# Antibody mutations against a Clostridium XRE family transcriptional regulator

The target is an XRE family transcriptional regulator from an unclassified Clostridium.

Target sequence: MNESIIKKQVGARIKKYRQINKFTQFKLGELIDINQRQIALIESGKSYPSLSTLLKMTEVFKCNLSDLFADDLQLDEMQLKQKLKDMIENVDYENCKRLYGVIKNFINI

Starting antibody Fv, with heavy (HC) and light (LC) chains each numbered sequentially: VH: EVQLVESGAEVKKPGASVKVSCKASGYTFTKSLMHWVRQAPGQRLEWMGWIAPESGYTKYSQKFQDRVTITRDTSASTAYMELSSLRSEDTAIYYCARGGYYDDDDDDDDNGDALIYWGQGTLVTVSS VL: QSALTQPASVSGSPGQSITISCTGTSSNIGGNDFVSWFQQHPGKAPKLMLYDVSKRASGVSSRFSGSKSGNTASLTISGLQAEDEADYYCSSEDIRGKVVFGGGTKLTVL

This is the structural model for those sequences.
């Protein structure tokens, strides 16, 4: 796998988590003690974050380190369908009923 | 046009404090860091710290962190640098300078991420 | 903390090229491209010449160029002119947003 592609994937995941938490780049930088310019370089894939930086981000985003390396954005249709199937395999009956209702409403069945 | 206008020269005695102001105009005050840099006569430039005007978050040089306080008044578009427990070696010109635009998410088209705009400098003389 | 290391002085004749070095560490100059160069004439505030290693500030002559290799940044002035006689400072910003200046270099145009 190309290092440049990996840098861009990690950067895109970091940007996604920052935006979900409604942080500006500068606010994230305040929280983890990294200047805003470095955050911008990391998110655009021009710089690779250190392990220490990644760990601080997981604490602030309240996620796992593996979440920052997830490649869900690169999945094709068949891969996405397979992951959806895998997710429901461990859902108990009561939550399956709730999930069925959500999906039914979303796809108008 | 961007302008940074500092307060006038000051004469202080050892042990006193000084507070220098820097009034900004010509840009959105809350969107750029404000740095303070000093230069003693015949000496090099020394970075003292910066403030992010929107949040009030500061970063200080290790040399000055125990004596310097940088603040701002966003309604007046003015930054302040206060240096306490003055000594004769604090005799210097104190500059404010506008730093990078800290609210952007792209470093390629930023025209203000460097110290391009400087105040005229405030001479602080510490003598007994 | 520690100042970036610059030569105390350099000199050149009109029309020549000179290079001023600025040496730091892997945590600043070696670790990122947040390097700037300032020109200062006597009695005046510093003037930004270059930022991000090699980008010229608005209105700065193409005679001024910058580069970086390892922990050392360089300012090169080609076609020296009398008005280039000044003090030159480099600066670097670390990833935590702290800034350090070099000790300064006095350029004399002979």
């Amino acid at each position: 796998m190309n290092e440049s592609i990996i840098k861009k994937q990690v950067g895109a995941r970091i940007k996604k988590y920052r935006q979900i938490n409604k942080f500006t780049q500068f606010k994230l930088g305040e929280l983890i003690d990294i200047n805003q310019r470095q955050i911008a370089l990391i998110e655009s894939g021009k710089s690779y974050p250190s392990l220490s930086t990644l760990l601080k981000m997981t604490e602030v985003f309240k996620c796992n380190l593996s979440d920052l390396f997830a490649d869900d954005l690169q999945l094709d249709e068949m891969q996405l369908k397979q992951k959806l199937k895998d997710m429901i395999e461990n859902v108990d009956y009561e939550n399956c009923k709730r999930l069925y209702g959500v999906i039914k409403n979303f796809i108008n069945i | 046009e961007v302008q940074l206008v500092e307060s006038g020269a000051e004469v202080k005695k050892p042990g006193a404090s000084v507070k220098v102001s820097c009034k900004a105009s010509g840009y959105t005050f809350t969107k750029s860091l404000m740095h303070w840099v000093r230069q003693a006569p015949g000496q090099r430039l020394e970075w003292m710290g910066w403030i992010a005007p929107e949040s009030g978050y500061t970063k200080y040089s290790q040399k000055f962190q125990d004596r310097v306080t940088i603040t701002r008044d966003t309604s007046a578009s003015t930054a302040y640098m206060e240096l306490s427990s003055l000594r004769s070696e604090d005799t210097a010109i104190y500059y404010c300078a506008r730093g990078g635009y800290y609210d952007d998410d792209d470093d390629d088209d930023d025209n203000g991420d460097a110290l391009i705009y400087w105040g005229q400098g405030t001479l602080v003389t510490v003598s007994s | 903390q520690s100042a970036l290391t610059q030569p105390a002085s350099v000199s050149g004749s009109p029309g020549q090229s000179i290079t001023i070095s600025c040496t730091g560490t892997s945590s600043n100059i070696g670790g990122n491209d947040f390097v700037s160069w300032f020109q200062q004439h006597p009695g005046k505030a510093p003037k930004l010449m270059l930022y991000d290693v090699s980008k010229r500030a608005s209105g700065v002559s193409s005679r001024f160029s910058g580069s970086k290799s390892g922990n050392t940044a360089s300012l090169t002035i080609s076609g020296l002119q009398a008005e280039d006689e000044a003090d030159y400072y480099c600066s670097s910003e670390d990833i935590r947003g702290k800034v350090v200046f070099g000790g300064g270099t006095k350029l004399t145009v002979l």

All structures and effects described here are computed predictions, and none comes from a binding measurement.

1. HC Tyr102 in CDR-H3 packs against target Phe26, while HC Asp107 has no stable contact. What happens with HC Tyr102→Ile and Asp107→Ser? The pair is predicted to be advantageous, and this mutant becomes the working design. Ile102 still meets Phe26, and Ser107 grazes target Ala40. HC Asp103 gains a backbone hydrogen bond to target Gln36, while HC Ser55 loses its bond to target Glu30. A smaller hydrophobic side chain may let the loop settle better, though either mutation could be responsible.

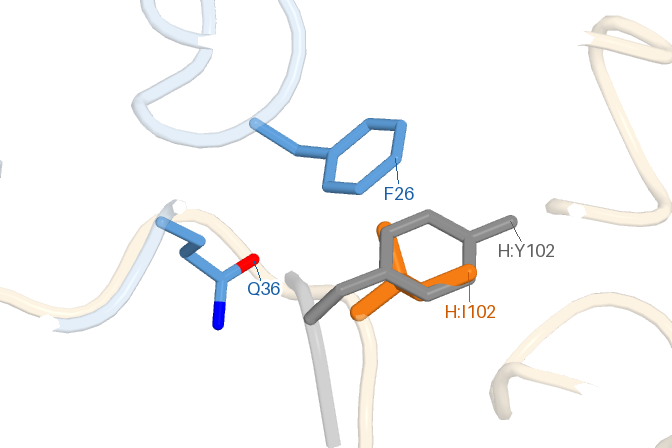
HC Tyr102→Ile with target Phe26 and Gln36, showing the old side chain in gray, the new one in orange and target residues in blue. Dashes in these pictures mark polar contacts in a single prediction; the text goes by what most predictions agree on, which may be fewer bonds.

2. HC Ala52, Tyr57 and Ile102 all lie against target Phe26, with Tyr57 also reaching Glu30. LC Ile95 packs against target Ile34 and Gln38 and hydrogen-bonds to Asn35. How does a mutant with HC Ala52→Asn, Tyr57→Arg and Ile102→Tyr plus LC Ile95→Asp fare? It comes out far behind in the prediction, with no reliable placement on the target. Putting polar or charged groups into both packing regions is a plausible cause.

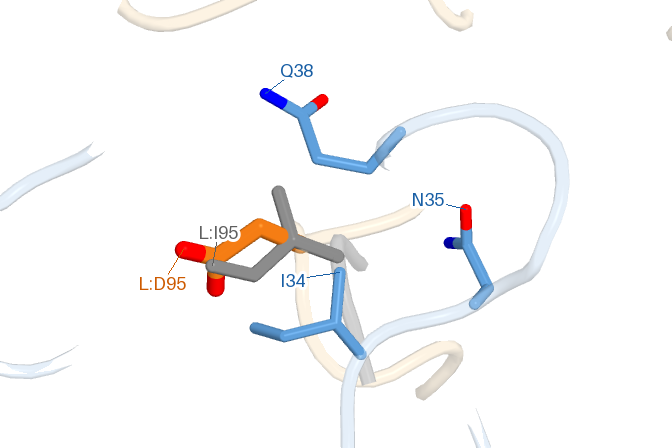
LC Ile95→Asp with target Ile34, Asn35 and Gln38.

3. HC Tyr57 in CDR-H2 spans target Phe26 and Glu30, and HC Tyr101 bonds through its backbone to target Gln36. What do HC Tyr57→Asn and Tyr101→Phe do? Predicted binding is reduced. Asn57 touches and hydrogen-bonds to Glu30 but leaves Phe26. Phe101 keeps the backbone bond, and HC Asp105 gains a salt bridge to target Arg18. The new polar contacts apparently do not repay the lost aromatic packing.

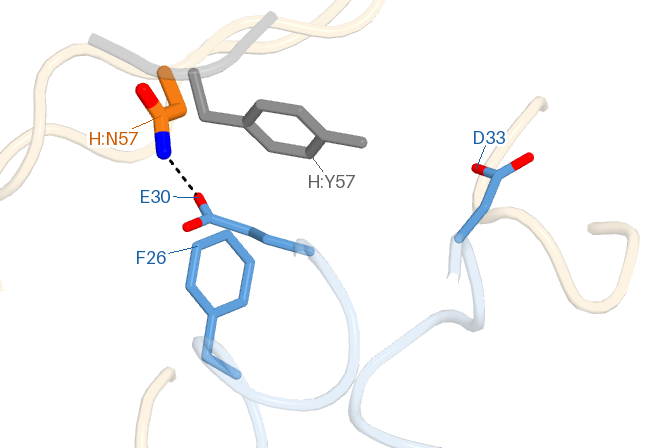
HC Tyr57→Asn with target Phe26, Glu30 and Asp33.

4. Target Arg37 forms a salt bridge with LC Asp52, is brushed by HC Asp113 and, along with target Leu41, packs against LC Phe34. What follows from LC Phe34→Gln and Asp52→Tyr with HC Asp113→Gln and, beside target Phe26 and Glu30, HC Tyr57→His? The result is a large predicted loss. Gln34 bonds to target Asn35 but gives up Leu41, His57 keeps only Glu30, and Gln113 remains marginal. Tyr52 rests against Arg37, which now pairs with LC Asp33. Reduced hydrophobic cover and the loss of the original charge pair probably both contribute.

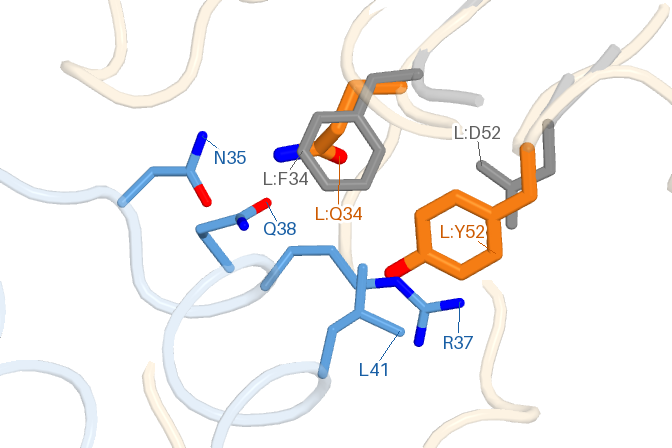
LC Phe34→Gln and Asp52→Tyr with target Asn35, Arg37, Gln38 and Leu41.

5. HC Asp104, Asp105 and Gly112 only skim target Thr24, Gln25 and Arg37, respectively, while LC Phe34 in CDR-L1 covers Arg37 and Leu41. What is the effect of HC Asp104→Gln, Asp105→Leu and Gly112→Trp with LC Phe34→Trp? Predicted binding is improved, and this mutant is the new working design. Trp34 extends its packing to target Asn35 and Gln38, and Trp112 lies against Arg37. Gln104 and Leu105 make little contact, and LC Ile95 loses a hydrogen bond to Asn35. Broad indole rings suit arginine's long chain and flat cationic head, which may explain the gain, although neither tryptophan is tested alone.

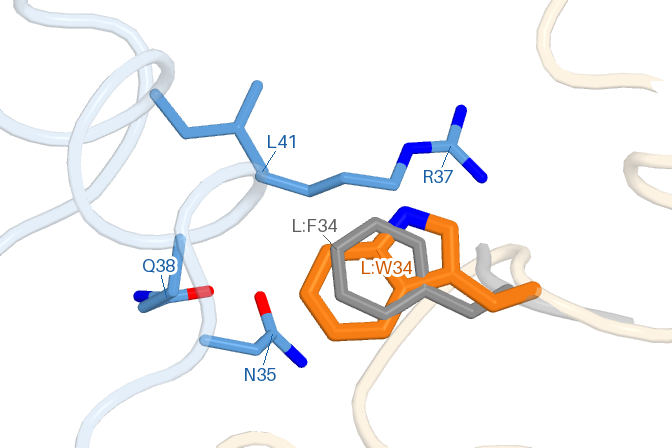
LC Phe34→Trp with target Asn35, Arg37, Gln38 and Leu41.

6. HC Asp103 now packs against target Thr24 and Phe26 and hydrogen-bonds to Thr24, to the backbone of Gln25 and Phe26 and, like HC Tyr101, to Gln36. HC Ser55 grazes target Glu30, and LC Trp34 covers the Arg37 patch. What about HC Ser55→Asp, Tyr101→Phe and Asp103→Lys with LC Trp34→Val? The calculation strongly disfavors them, and the antibody shifts position. Lys103 and Phe101 lose their hydrogen bonds, Val34 keeps only Arg37, and HC Tyr57 leaves Phe26. Asp55 pairs with target Lys27 but sits near the like-charged Glu30. The damage probably has several sources.

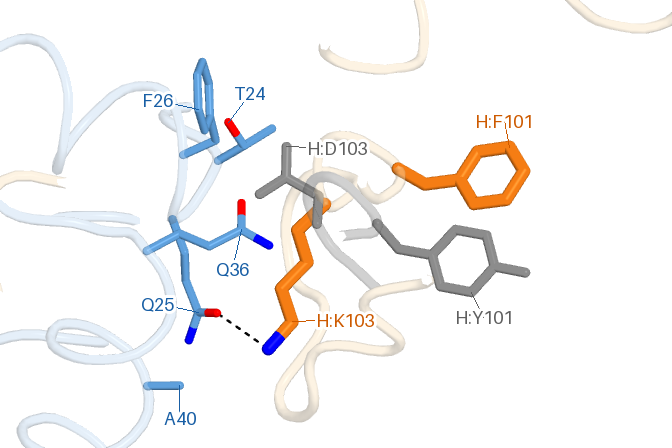
HC Asp103→Lys and Tyr101→Phe with target Thr24, Gln25, Phe26, Gln36 and Ala40.

7. HC Tyr57 packs against target Phe26 and Glu30, and HC Asp103 bonds to target Thr24 through Phe26 and to Gln36. Where do HC Tyr57→Ser and Asp103→Tyr leave the design? The mutant comes out behind in the prediction. Ser57 and HC Ser55 hydrogen-bond to Glu30, while Tyr103 merely brushes Gln36. Both mutated positions lose touch with Phe26, and the extra bonds to Glu30 seem a poor exchange.

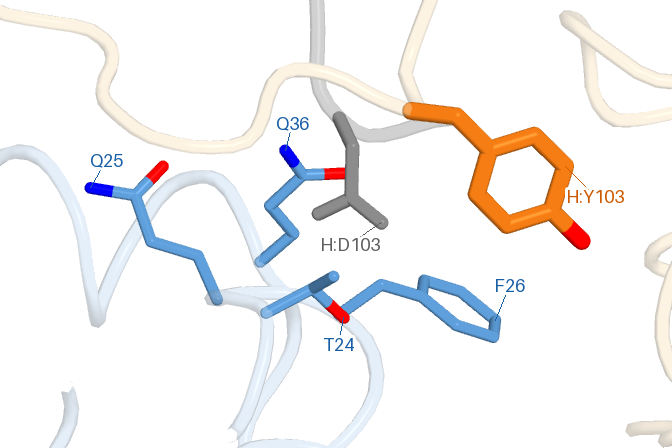
HC Asp103→Tyr with target Thr24, Gln25, Phe26 and Gln36.

8. LC Arg96 in CDR-L3 packs and forms a salt bridge with target Asp33, and HC Tyr101 bonds to target Gln36. How does the design respond to LC Arg96→Gly and HC Tyr101→Phe? The pair is predicted to be damaging. Gly96 hardly reaches Asp33 or Asn35, and Phe101 loses the Gln36 bond. HC Tyr57 packing and an HC Asp103 bond at target Phe26 also disappear, despite regained bonds from HC Ser55 and LC Ile95. Removing the side chain at LC 96 may loosen the wider interface.

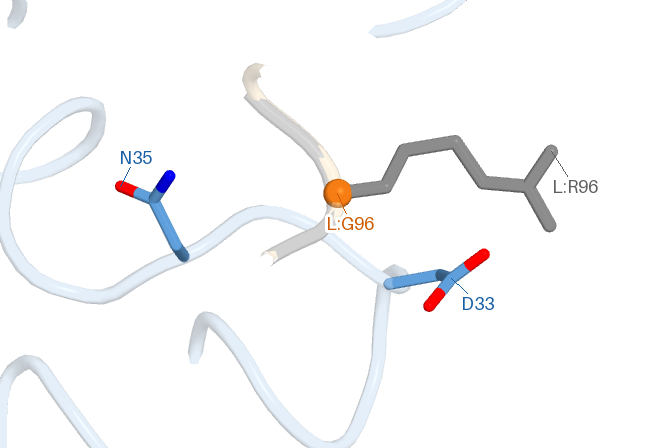
LC Arg96→Gly with target Asp33 and Asn35.

9. HC Asp103 holds its network around target Thr24 and Gln36, and LC Arg96 pairs with target Asp33. What results from HC Asp103→Arg with LC Arg96→Thr? Predicted binding is essentially unchanged, and the working design stays as it is. Arg103 hydrogen-bonds to target Gln25 and keeps the backbone bond to Gln36. Thr96 still packs against Asp33 without a salt bridge. Neither original side chain appears indispensable when these contacts survive, though opposing effects could be cancelling.

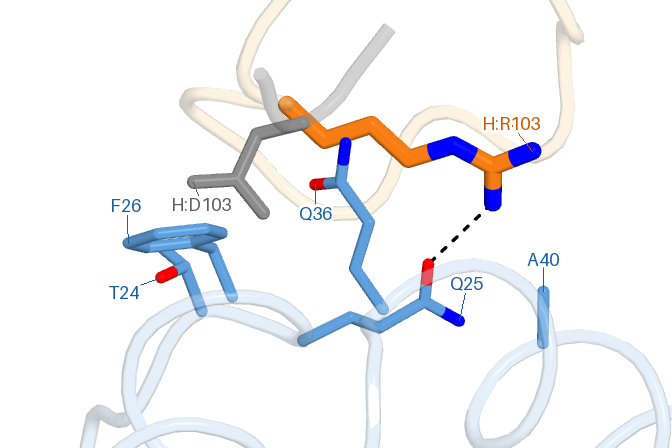
HC Asp103→Arg with target Thr24, Gln25, Phe26, Gln36 and Ala40.

10. HC Asp103 uses both side chain and backbone to bond to the target, and LC Asp52 in CDR-L2 pairs with target Arg37. What do HC Asp103→Pro and LC Asp52→Tyr bring? They bring a large predicted loss. Pro103, which has no backbone NH, touches target Gln36 without hydrogen bonding, and Tyr52 makes no lasting contact. LC Glu93 takes up Arg37 and HC Asp106 bonds to target Gln19, but these contacts seem unable to replace those lost.

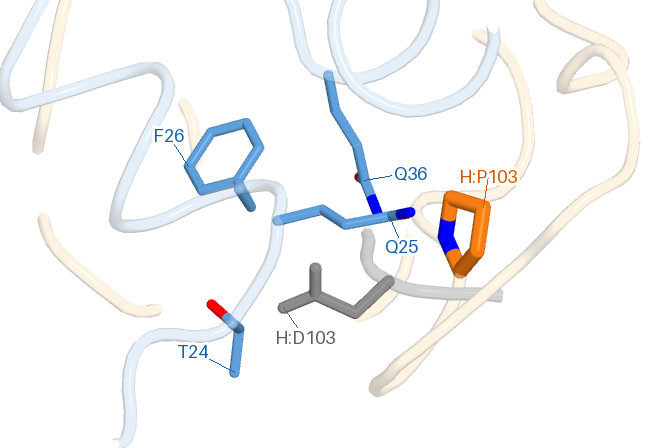
HC Asp103→Pro with target Thr24, Gln25, Phe26 and Gln36.

11. HC Tyr57 lies across target Phe26 and Glu30, and LC Asp52 balances the charge of target Arg37. How do HC Tyr57→Lys and LC Asp52→Gln compare? Predicted binding is sharply reduced. Lys57 touches Glu30 without forming a salt bridge and leaves Phe26, while Gln52 disengages. HC Asp103 also loses its hold on target Thr24 and the Phe26 backbone. The aromatic ring and the negative charge may both help seat the antibody.

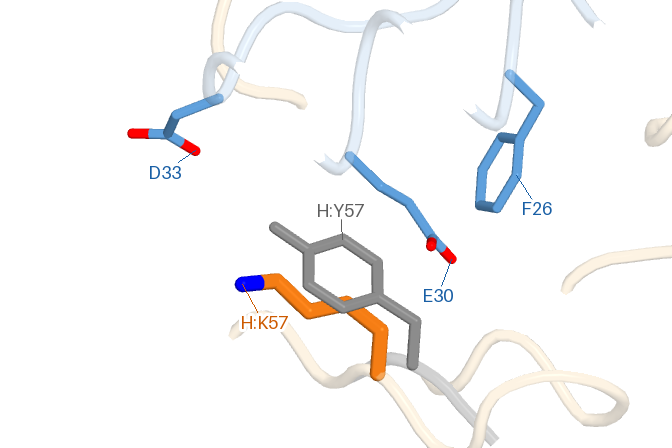
HC Tyr57→Lys with target Phe26, Glu30 and Asp33.

12. HC Leu33 in CDR-H1 and HC Asp103 both contact target Phe26, while LC Asp52 and Arg96 pair with target Arg37 and Asp33, respectively. What is the outcome of HC Leu33→Val and Asp103→Tyr with LC Asp52→Arg and Arg96→Asn? The mutant falls far behind in the prediction and sits differently on the target. Val33 keeps Phe26 and Asn96 hydrogen-bonds to Asp33, but Tyr103 makes only glancing contacts. HC Tyr57 loses Phe26, and HC Tyr101 loses its bond to target Gln36. Arg52 brings positive charge close to Arg37, so repulsion likely adds to the harm.

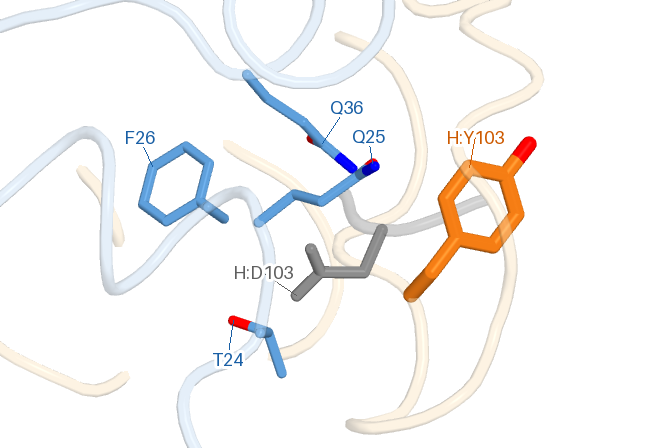
HC Asp103→Tyr with target Thr24, Gln25, Phe26 and Gln36.

13. HC Leu33 and Ala52 flank target Phe26, and HC Trp112 and LC Trp34 pack against target Arg37. What happens with HC Leu33→Val, Ala52→Leu and Trp112→Glu plus LC Trp34→Lys? The combination is predicted to be severely damaging, and no trustworthy binding arrangement emerges. Crowding by Leu52, loss of both rings and a lysine near Arg37 are all possible causes, but there are no dependable contacts to distinguish them.

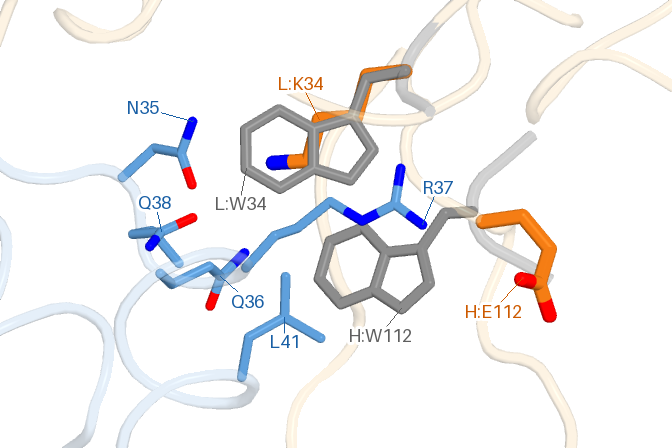
LC Trp34→Lys and HC Trp112→Glu, laid onto the earlier design's pose, with target Asn35, Gln36, Arg37, Gln38 and Leu41.

14. HC Leu105 grazes target Gln25, HC Trp112 and LC Trp34 cover the Arg37 patch, and LC Arg96 pairs with target Asp33. What do HC Leu105→Asp and Trp112→Leu with LC Trp34→Phe and Arg96→Lys achieve? The calculation disfavors this mutant. Lys96 preserves the salt bridge, and LC Ile95 regains a bond to target Asn35. However, Asp105 and Leu112 have no stable contact, and Phe34 covers only Arg37 and Leu41. This supports the inference that broad aromatic coverage matters here.

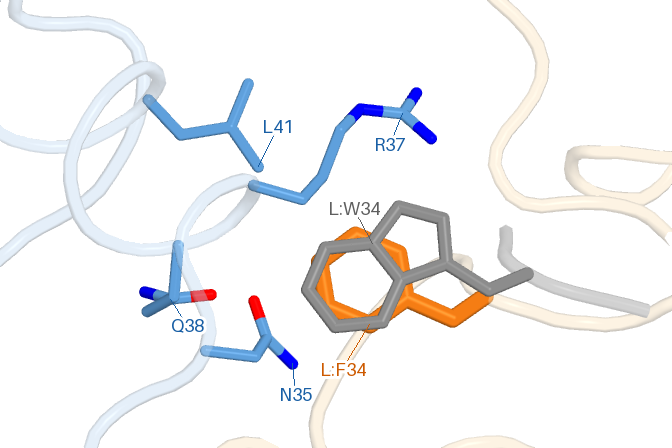
LC Trp34→Phe with target Asn35, Arg37, Gln38 and Leu41.

The best design overall is mutant 5, carrying HC Tyr102→Ile, Asp104→Gln, Asp105→Leu, Asp107→Ser and Gly112→Trp, and LC Phe34→Trp. It comes out far ahead of the start in the prediction, although its modelled interface is only moderately confident.

Final sequence: VH: EVQLVESGAEVKKPGASVKVSCKASGYTFTKSLMHWVRQAPGQRLEWMGWIAPESGYTKYSQKFQDRVTITRDTSASTAYMELSSLRSEDTAIYYCARGGYIDQLDSDDDNWDALIYWGQGTLVTVSS VL: QSALTQPASVSGSPGQSITISCTGTSSNIGGNDWVSWFQQHPGKAPKLMLYDVSKRASGVSSRFSGSKSGNTASLTISGLQAEDEADYYCSSEDIRGKVVFGGGTKLTVL

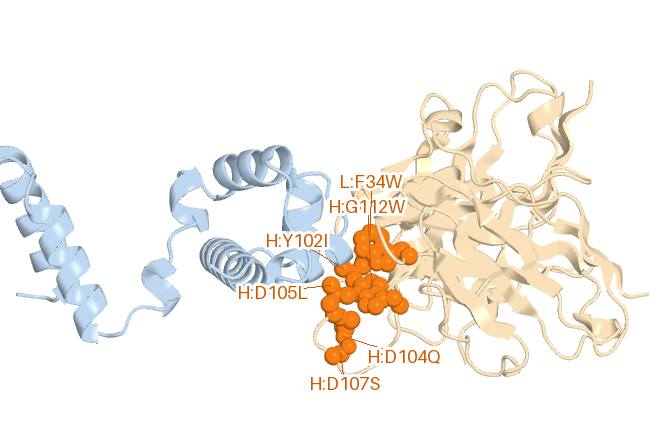
The whole final complex, with the target in pale blue, the antibody in pale orange and side chains that differ from the start as orange spheres.

The predictions favor covering two helical patches on this target, though every mutant combines mutations, so individual roles remain inferred. Target Phe26 suits a hydrophobic surround of HC Leu33, Trp50, Ala52, Tyr57 and Ile102. The patch around target Arg37 suits large aromatics at LC 34 and HC 112, with an acid at LC 52.

Polar contacts complete the predicted interface. HC Tyr101 and Asp103 bond through their backbones to target Gln36, and Asp103 also engages Thr24 through Phe26. LC Asp94 and Ile95 make backbone bonds to target Asn35, with Ile95 packing against Ile34 and Gln38. Target Asp33 pairs with HC Lys59 and LC Arg96. Arginine at HC 103 with threonine at LC 96 is a tolerated alternative.

The predictions argue against trading the HC Tyr57 ring for polar contacts to target Glu30, removing or reversing the charge at LC 52, enlarging HC Ala52, and shrinking the aromatics beside target Arg37.